# Substitution analysis of a nanobody against a limonene-1,2-epoxide hydrolase domain-containing protein

The target was a limonene-1,2-epoxide hydrolase domain-containing protein from Alphaproteobacteria.

Target sequence: MSVEAEAKIREFLSVFHTGSLDTKQLSSYFSESATYLHRARHAEPLRGRSAIIEELEQQFTRYSDCACQIHAIASTDRQVFTERTDEVVMRRDGKRVSVLLCGIFDLDMEYRITNWREYWDMDDVLKQTSDVGA

Starting nanobody, numbered sequentially from its first residue: QVQLVESGGRLVQTGGSLRLSCAASGDWKKVNILGWFRQAPGKEREFVAAILWEGMRHYYADSVAGRFTISRDNAKNTVALQMNSLKPEDTAIYYCAAWEFESKLEMYEYWGQGTQVTVSS

Predicted starting complex, target first:
């Protein structure tokens, strides 16, 4: 258990509670060679700080009003586990999307993210954003 | 880009069977979910069936459950809809559709041009 690691991840997630993304601030949370797997079984995880920041910038062109609600947080010395609801408003149609997920963060000794993995329910999101299963 | 091409729509009699096929091309390996929608004259497009890319989970509209079967041919990049016990209310243009998730908040939707199914009494 690491209070410092958990505090760092809470701070990181709070960066997304804004209408515009501060990419200099966001970059400081990642190691240079960090990886990001934003859905399970993705064939090619994002590799490198620059690629991760570019992806997150692209995501923010598509939604607003991001809110990360942490339901539970736990840690080992170098991992942080979060159970969250991430809510956004999609810019294209104004629909609110609510994603239940588990996020896992591996950290280095300077508390920078080296590996970030997200696990969420694909058909739950599809049903909120399309008519599948209606 | 992903392209979807439907085939197999035709005139059939009530109680008959028909198999629709959807061929995917382009960057189709990025697609996570494939399915079928239909639109009858004067009505909104409605969901029919969907399948996850790996073929592990299937979804059906209540109006077709037990009569239609969606399947994927992993070797041929095709999705099929087997339609049995057809009724006049199944008359519609049937559209193949696909969804790609780049992230939890980024979904792309692709549609085919449709194939006409007509069920006569």
């Amino acid at each position: 258990m690491s209070v410092e690691a958990e505090a760092k991840i809470r701070e990181f997630l709070s960066v997304f509670h804004t209408g515009s993304l501060d990419t200099k601030q966001l970059s400081s949370y990642f190691s240079e060679s960090a990886t990001y797997l934003h859905r399970a079984r993705h064939a090619e995880p994002l590799r490198g700080r620059s690629a991760i920041i570019e992806e997150l910038e692209q995501q923010f062109t598509r939604y607003s009003d991001c809110a990360c609600q942490i339901h539970a947080i736990a840690s080992t010395d170098r991992q942080v586990f979060t159970e969250r609801t991430d809510e956004v408003v999609m810019r294209r149609d104004g629909k609110r999307v609510s994603v239940l997920l588990c996020g896992i963060f591996d950290l280095d000794m300077e508390y920078r993210i080296t590996n970030w993995r997200e696990y969420w329910d694909m058909d739950d999101v599809l049903k909120q954003t399309s008519d599948v299963g209606a | 880009q992903v392209q979807l091409v439907e085939s197999g729509g035709r005139l059939v009699q009530t109680g008959g069977s028909l198999r629709l096929s959807c061929a995917a091309s382009g960057d189709w390996k990025k697609v996570n979910i494939l399915g079928w929608f239909r639109q009858a004259p004067g009505k909104e497009r409605e969901f029919v069936a969907a399948i996850l890319w790996e073929g592990m989970r299937h979804y059906y509209a209540d109006s077709v459950a037990g009569r239609f079967t969606i399947s994927r041919d992993n070797a041929k990049n095709t999705v099929a809809l087997q339609m049995n016990s057809l009724k006049p209310e199944d008359t519609a243009i049937y559209y193949c559709a696909a969804w790609e998730f780049e992230s939890k908040l980024e979904m792309y939707e692709y549609w085919g041009q449709g194939t006409q199914v007509t069920v006569s009494s």

All structures were computer models, and every binding effect was predicted by scoring those modelled interfaces; nothing was measured.

1. The first mutant carried Leu105Arg and Glu109Gly, both in CDR3 of the binder. Leu105 lay against target residues Tyr63 and Val88, while Glu109 made no lasting contact with the target. One would expect this mutant to bind the target much more weakly than the incumbent, which was kept. Neither new residue could be placed reliably in the model. A charged arginine probably suited the greasy surface around Val88 poorly, although the pair was not separated.

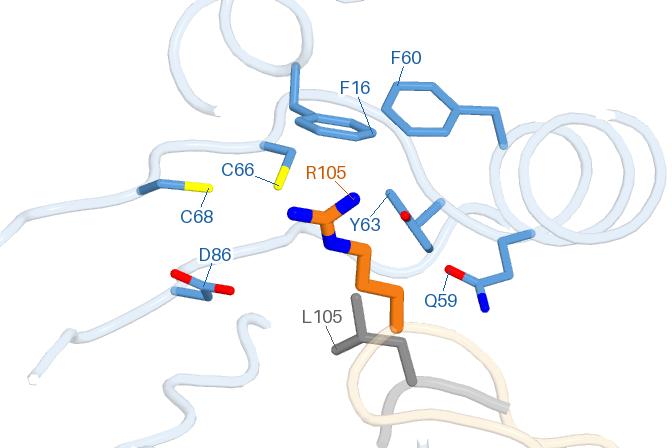
Close-up of Leu105Arg, with the old side chain in gray, the new one in orange and target residues, including Tyr63 and Asp86, in blue. Only one of the repeated predictions is pictured each time, with dashes for its possible hydrogen bonds; the text follows the consensus of the predictions, so the two can differ.

2. Phe101Asp was a single substitution in CDR3. Phe101 rested on the target's Trp120, Met122, Val125 and Leu126, and its backbone hydrogen-bonded to Arg39. The takeaway for Phe101Asp: binding was predicted to deteriorate sharply, and the incumbent was retained. The model gave no trustworthy position for Asp101. The likely reason is that a small, negatively charged side chain cannot replace an aromatic ring on so hydrophobic a patch.

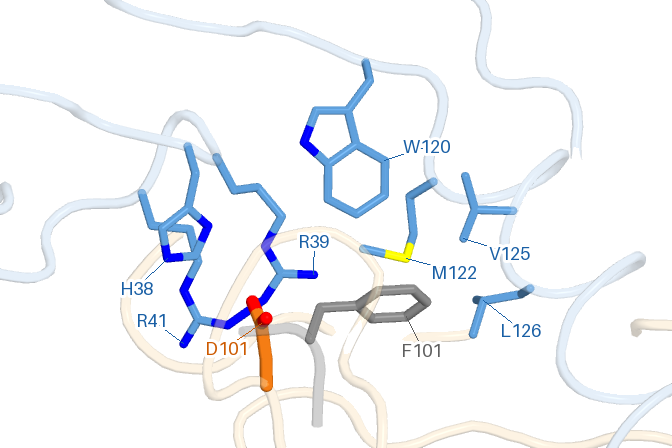
Close-up of Phe101Asp, with target residues Trp120, Met122, Val125 and Leu126 among those drawn.

3. The next mutant combined Ile33Lys in CDR1 with Arg57Asp in CDR2. Ile33 touched the target's Met122 and Leu126, and Arg57 formed a salt bridge with Asp123. For this mutant, binding to the target probably deteriorated, so neither substitution was carried forward. Both new residues lacked a dependable placement. Arg57Asp exchanged an attractive charge for one that would repel Asp123, and Ile33Lys put a charge beside hydrophobic residues; either could have contributed.

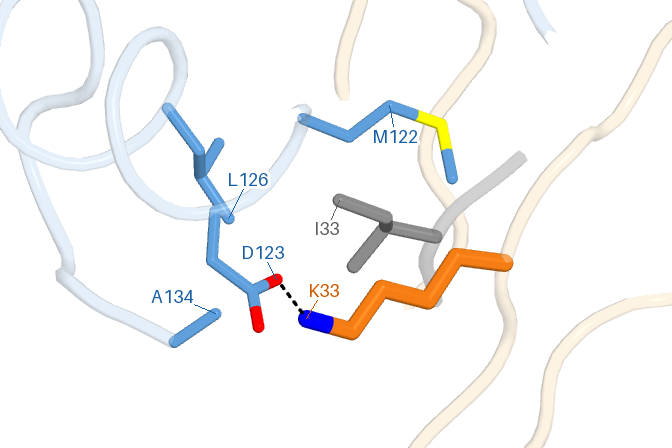
Close-up of Ile33Lys, with target residues Met122, Asp123, Leu126 and Ala134 drawn.

4. Asn32Trp in CDR1 was paired with Trp99Tyr in CDR3. Asn32 contacted the target's Met122, and Trp99 contacted Leu126 and Val132. Carrying both substitutions, the binder was probably no different from the incumbent, which stayed in place. Trp32 reached Ala40 and His42 as well as Met122, while Tyr99 kept Leu126 and Val132 and added Ser130. Position 99 remained aromatic, which may explain why its contacts survived; the wider reach of Trp32 brought no predicted gain.

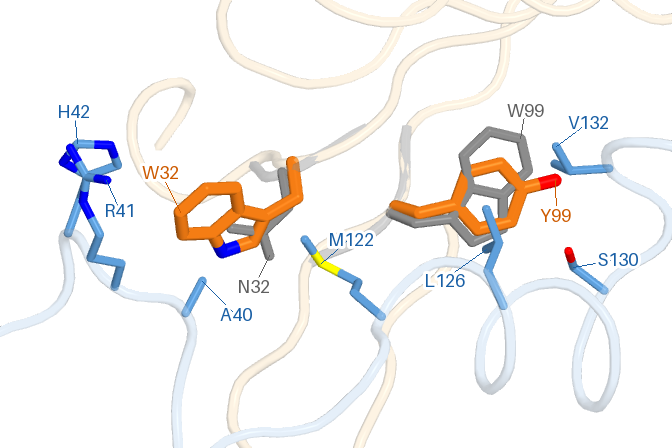
Close-up of Trp99Tyr and Asn32Trp, with target residues including Ala40, His42, Met122, Leu126 and Val132.

5. Leu105Phe was tested alone in CDR3. Leu105 again started from its contacts with the target's Tyr63 and Val88. Leu105Phe — call: better, by prediction, and the substitution entered the incumbent. Phe105 kept both contacts and extended to Asp86, Glu87, Val97 and Val99. Nearby, Glu102 gained a salt bridge with Arg62, and Ser103 and Glu106 each gained a hydrogen bond to Tyr63, while some contacts with Met122 and Leu126 elsewhere were lost. The larger aromatic ring probably covered more of this mostly hydrophobic surface.

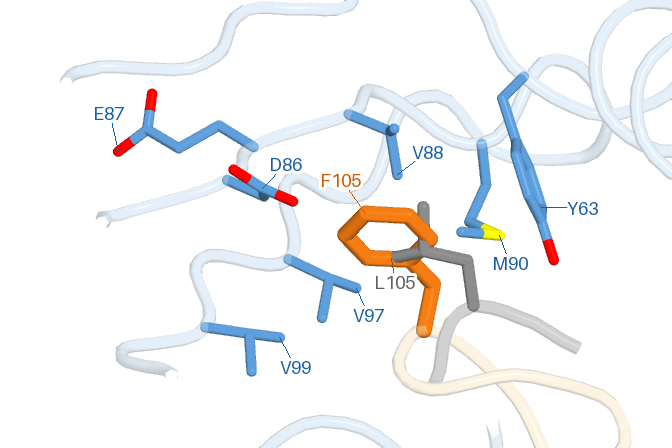
Close-up of Leu105Phe, with target residues Tyr63, Asp86, Glu87, Val88, Val97 and Val99 among those drawn.

6. The next mutant joined Leu52Ile in CDR2 to Phe105Ile in CDR3. Leu52 had no lasting target contact, whereas Phe105 spanned Tyr63, Asp86, Glu87, Val88, Val97 and Val99 of the target. In the event of this pair, affinity for the target would probably decrease, and the incumbent kept Leu52 and Phe105. Ile105 held only Tyr63 and Val88, and Ile52 made marginal contact with Asp123. The polar links from Glu102, Ser103 and Glu106 also disappeared. Isoleucine's smaller, non-aromatic side chain probably covered too little surface.

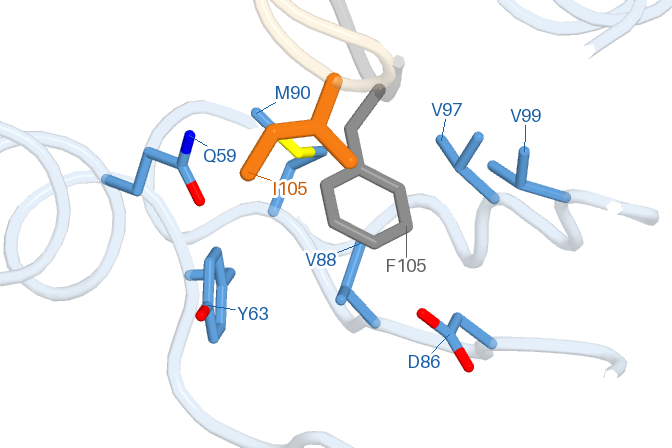
Close-up of Phe105Ile, with target residues including Tyr63, Asp86, Val88, Val97 and Val99.

7. Trp53Val in CDR2 was combined with Glu106Asp in CDR3. Trp53 made no lasting target contact. Glu106 formed salt bridges with the target's Arg62 and Arg92, hydrogen-bonded to Tyr63 and lay against Tyr63 and Met90. One would expect this mutant to bind about as tightly as the incumbent, which was left unchanged. Val53 was equally detached, and Asp106 kept Arg92 and Met90 but lost Arg62 and Tyr63. Retaining the negative charge near Arg92 may have limited the cost.

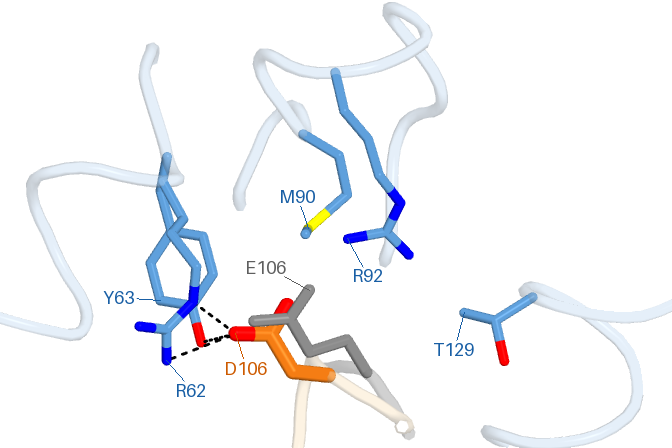
Close-up of Glu106Asp, with target residues Arg62, Tyr63, Met90 and Arg92 among those drawn.

8. Two neighboring CDR3 substitutions came next, Glu102Arg and Ser103Thr. Glu102 formed a salt bridge with the target's Arg62 but also sat near the like-charged Glu55; Ser103 hydrogen-bonded to Tyr63. The takeaway for this pair: binding was predicted to improve, and both substitutions joined Phe105 in the incumbent. Arg102 lay against Arg62 despite their matching charges, and its backbone hydrogen-bonded to His38. Thr103 kept the bond to Tyr63 and added contact with Gln59. That extra contact may have helped, but the contacts do not fully explain the gain, and the two effects were not separated.

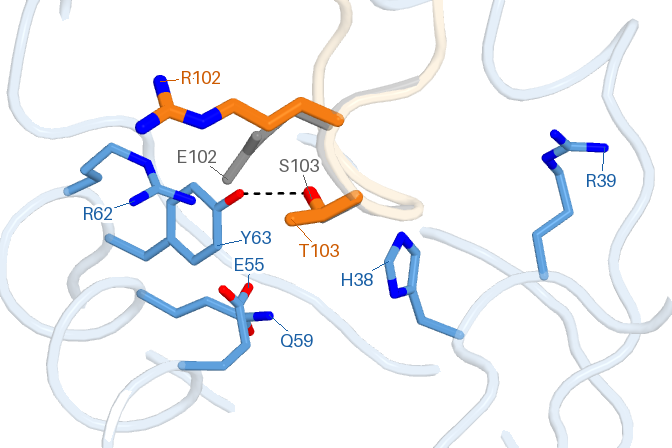
Close-up of Ser103Thr and Glu102Arg, with target residues including His38, Glu55, Gln59, Arg62 and Tyr63.

9. Glu54Tyr in CDR2 was tested with Glu106Ile in CDR3. Glu54 formed a salt bridge with the target's Arg39, hydrogen-bonded to His42 and touched Met122; Glu106 still bridged Arg62 and Arg92. For this mutant, binding probably deteriorated, and both glutamates stayed in the incumbent. Tyr54 retained only His42, while Ile106 contacted Gln59, Arg62 and Tyr63. The likely reason is that two negative charges facing target arginines were lost together, though the share of each is unknown.

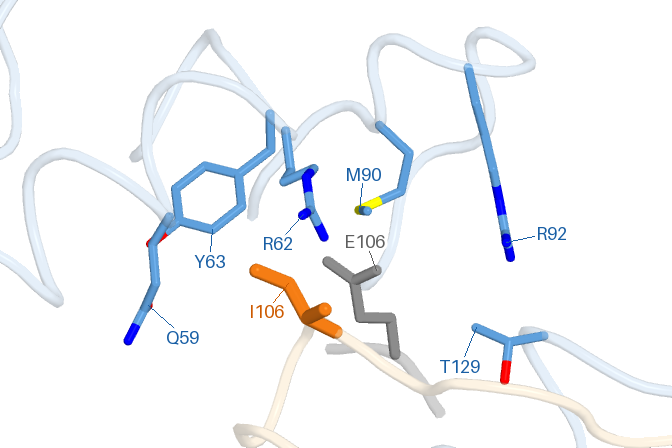
Close-up of Glu106Ile, with target residues Gln59, Arg62, Tyr63, Met90 and Arg92 among those drawn.

10. Phe101Ile and Lys104Pro, both in CDR3, were combined. Phe101 lay on the target's Trp120, Met122 and Val125. Lys104 formed salt bridges with Asp86 and Glu118 and contacted Leu101 and Trp120, with Arg84 nearby. Carrying both substitutions, the binder was probably weaker than the incumbent, which was not altered. Ile101 kept Trp120 and Met122 and exchanged Val125 for Leu126; Pro104 met Val99, Trp120 and Val125. Proline cannot supply the positive charge that paired with the two acids, a probable but unisolated cause.

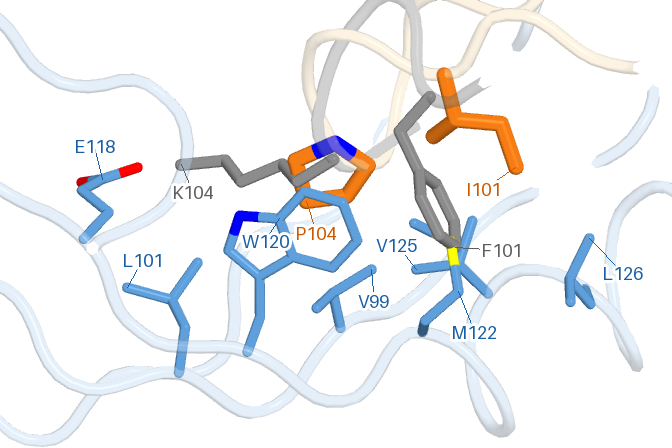
Close-up of Lys104Pro and Phe101Ile, with target residues including Val99, Glu118, Trp120, Met122 and Val125.

11. Lys104Pro appeared again, now with Glu106Asp. Lys104 began with its salt bridges to the target's Asp86 and Glu118, and Glu106 with those to Arg62 and Arg92. Lys104Pro with Glu106Asp — call: much worse, by prediction; the incumbent stood. Pro104 again touched Val99, Trp120 and Val125. Asp106 kept Arg62 but lost Arg92 and came near the like-charged Glu55, while Phe101 lost Trp120. Losing the lysine's charge is a plausible cause, but the combination leaves the blame shared.

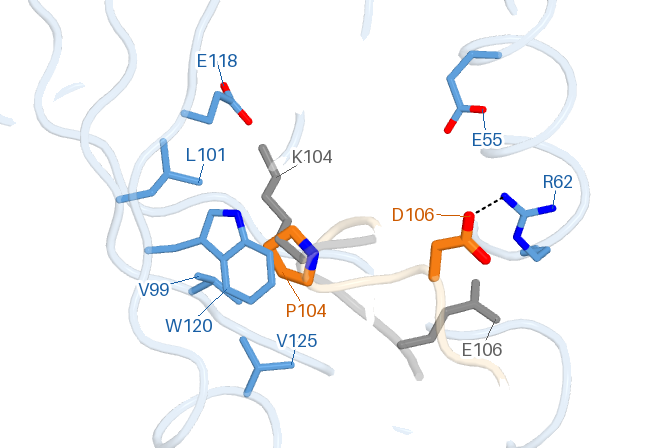
Close-up of Lys104Pro and Glu106Asp, with target residues including Glu55, Arg62, Val99, Glu118 and Trp120.

12. Tyr59Asp in CDR2 was joined to Phe101Ile in CDR3. Tyr59 hydrogen-bonded to the target's Asp123 and covered Leu126, Val132 and Gly133; Phe101 lay on Trp120, Met122 and Val125. In the event of this pair, affinity would probably decrease, and the incumbent remained. Asp59 had no lasting contact, Ile101 met Arg39, Trp120 and Met122, and the whole binder shifted in the model. Replacing an aromatic residue with an acid near Asp123 probably invited repulsion, although Phe101Ile may also have contributed.

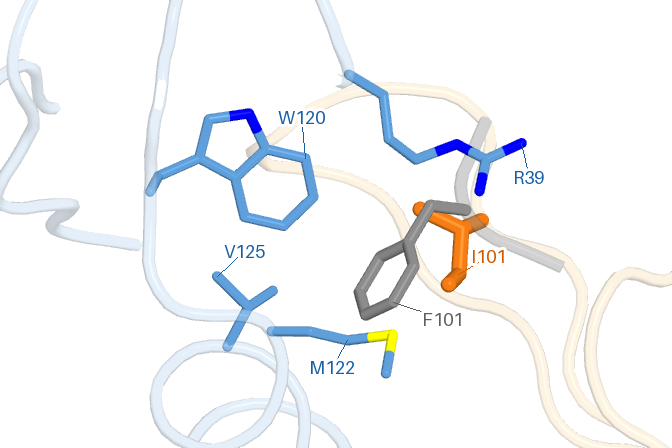
Close-up of Phe101Ile, with target residues Arg39, Trp120, Met122 and Val125 drawn.

13. Thr103Ile and Lys104Ile replaced adjacent polar residues in CDR3. Thr103 hydrogen-bonded to the target's Tyr63 and touched Gln59; Lys104 bridged Asp86 and Glu118. One would expect this mutant to bind much more weakly than the incumbent, which was retained. Ile103 contacted His38 and Gln59 without the hydrogen bond, and Ile104 contacted Val99, Glu118 and Trp120 without a salt bridge. Hydrophobic side chains probably could not repay the lost polar pairings.

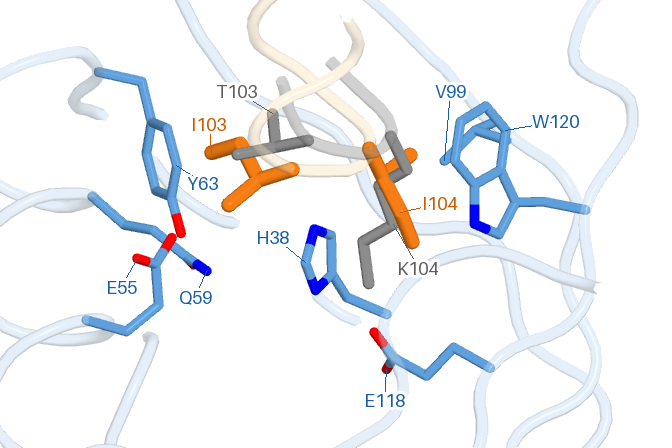
Close-up of Lys104Ile and Thr103Ile, with target residues including His38, Gln59, Tyr63, Glu118 and Trp120.

14. Asn32Arg in CDR1 was paired with Tyr59Asp in CDR2. Asn32 made only marginal contact with the target's Arg39, while Tyr59 had its hydrogen bond to Asp123 and its hydrophobic neighbors. The takeaway for this pair: binding was predicted to deteriorate, and neither substitution was adopted. Arg32 touched Met122 but also lay against the like-charged Arg39, and Asp59 again lost the target. Unfavorable charge at either position could account for the decline.

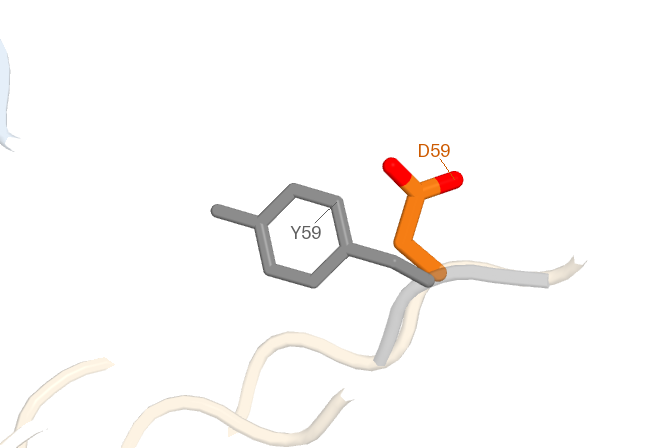
Close-up of Tyr59Asp, with the old binder laid onto the new pose; no target residue is close enough to be drawn.

15. Arg102Pro was combined with Glu106Asp in CDR3. Arg102 lay against the target's Arg62 and hydrogen-bonded to His38 through its backbone; Glu106 bridged Arg62 and Arg92. For this mutant, binding probably deteriorated, so the incumbent kept Arg102 and Glu106. Pro102 preserved the backbone bond but not the contact with Arg62. Asp106 kept Arg62 and Tyr63 but lost Arg92 and Met90. The shorter acid's narrower reach and the missing arginine side chain are both possible reasons.

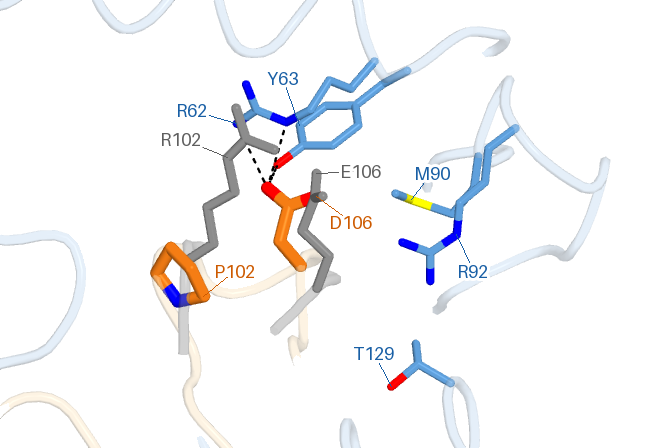
Close-up of Glu106Asp and Arg102Pro, with target residues including Arg62, Tyr63, Met90 and Arg92.

16. Ile33Val in CDR1 was tested with Met107Leu in CDR3. Ile33 touched the target's Leu126, and Met107 touched Leu126 and Thr129. Carrying both substitutions, the binder was probably stronger than the incumbent, and both were carried forward. Val33 and Leu107 contacted exactly the same target residues as their predecessors. Hydrophobic character was conserved, but the listed contacts do not explain the improvement or show which substitution mattered.

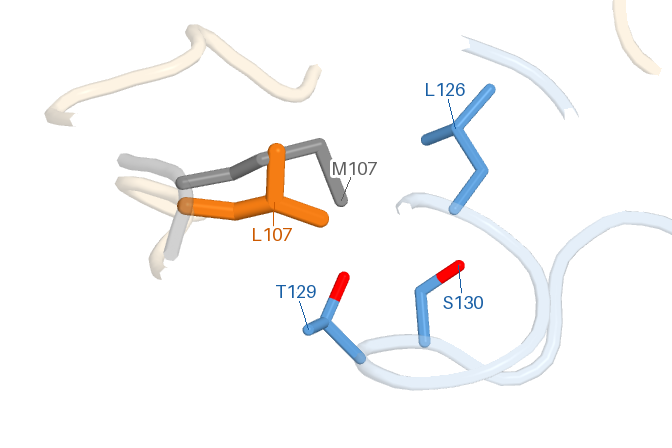
Close-up of Met107Leu, with target residues Leu126, Thr129 and Ser130 drawn.

17. The last mutant combined Lys104Pro with Glu106Tyr in CDR3. Lys104 still bridged the target's Asp86 and Glu118, and Glu106 still bridged Arg62 and Arg92. Lys104Pro with Glu106Tyr — call: much worse, by prediction, leaving the incumbent intact. Pro104 contacted Val99, Trp120 and Val125, and Tyr106 contacted Glu55, Gln58, Gln59 and Arg62. The mutant lost charges of both signs that had faced opposite charges on the target, probably more than the new contacts could offset.

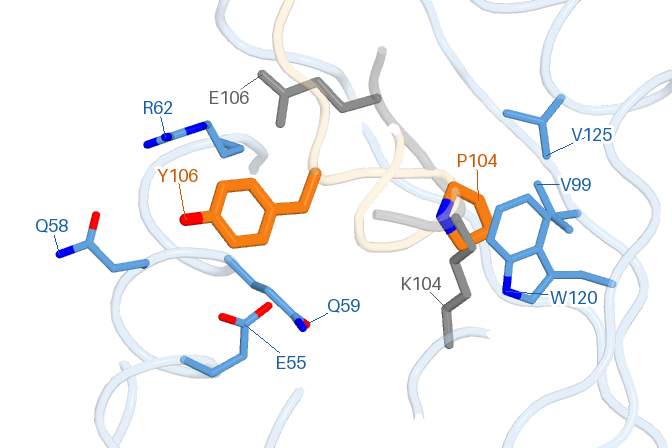
Close-up of Lys104Pro and Glu106Tyr, with target residues including Glu55, Gln59, Arg62, Val99 and Trp120.

The best design overall was therefore the incumbent after the sixteenth mutant, carrying Ile33Val, Glu102Arg, Ser103Thr, Leu105Phe and Met107Leu. It was predicted to bind far better than the starting nanobody, with moderate confidence in its modelled interface.

Final design: QVQLVESGGRLVQTGGSLRLSCAASGDWKKVNVLGWFRQAPGKEREFVAAILWEGMRHYYADSVAGRFTISRDNAKNTVALQMNSLKPEDTAIYYCAAWEFRTKFELYEYWGQGTQVTVSS

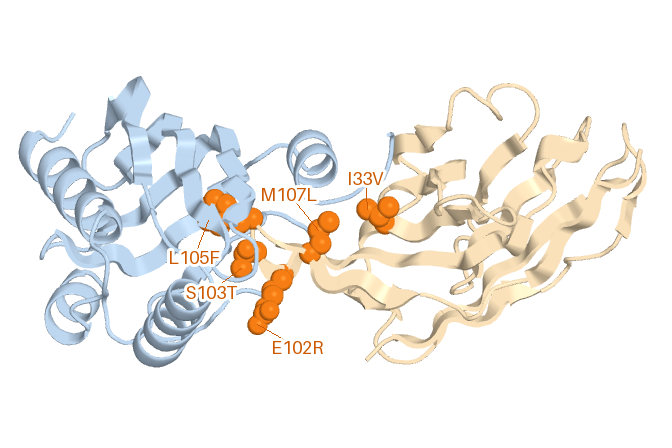
The whole final complex, with the target in pale blue, the binder in pale orange and the side chains that differ from the start as orange spheres.

**What this target wants from a binder**

The predictions favored a CDR3 that alternates hydrophobic and charged side chains. Position 105 wanted a large aromatic: phenylalanine beat leucine on its own, while isoleucine and arginine appeared only in weaker pairs. Position 101 also favored phenylalanine against Trp120, Met122 and Val125; aspartate alone was very damaging, and isoleucine fared poorly in two pairs.

Between them, Lys104 faced Asp86 and Glu118. Every mutant that replaced it with proline or isoleucine was predicted to be weaker, though always alongside another substitution. Position 106 favored an acid facing Arg62 and Arg92. Glutamate was the safer choice: aspartate was neutral in one pair but present in two weaker ones, and isoleucine and tyrosine appeared only in weaker pairs. Arg102 and Thr103 were favored together, for reasons only partly visible.

In CDR2, Arg57 and Tyr59 suited Asp123, and aspartate at either position is best avoided. Positions 33 and 107 called for modest hydrophobic residues near Leu126, with valine and leucine favored as a pair; lysine at 33 appeared in a weaker one. Positions 32 and 99 seemed more tolerant, since tryptophan and tyrosine there changed little together, but arginine at 32, close to Arg39, carried a risk. Overall, the predictions favored matching opposite charges, keeping aromatic rings on the hydrophobic patches, and not trading a paired charge for greasy contact.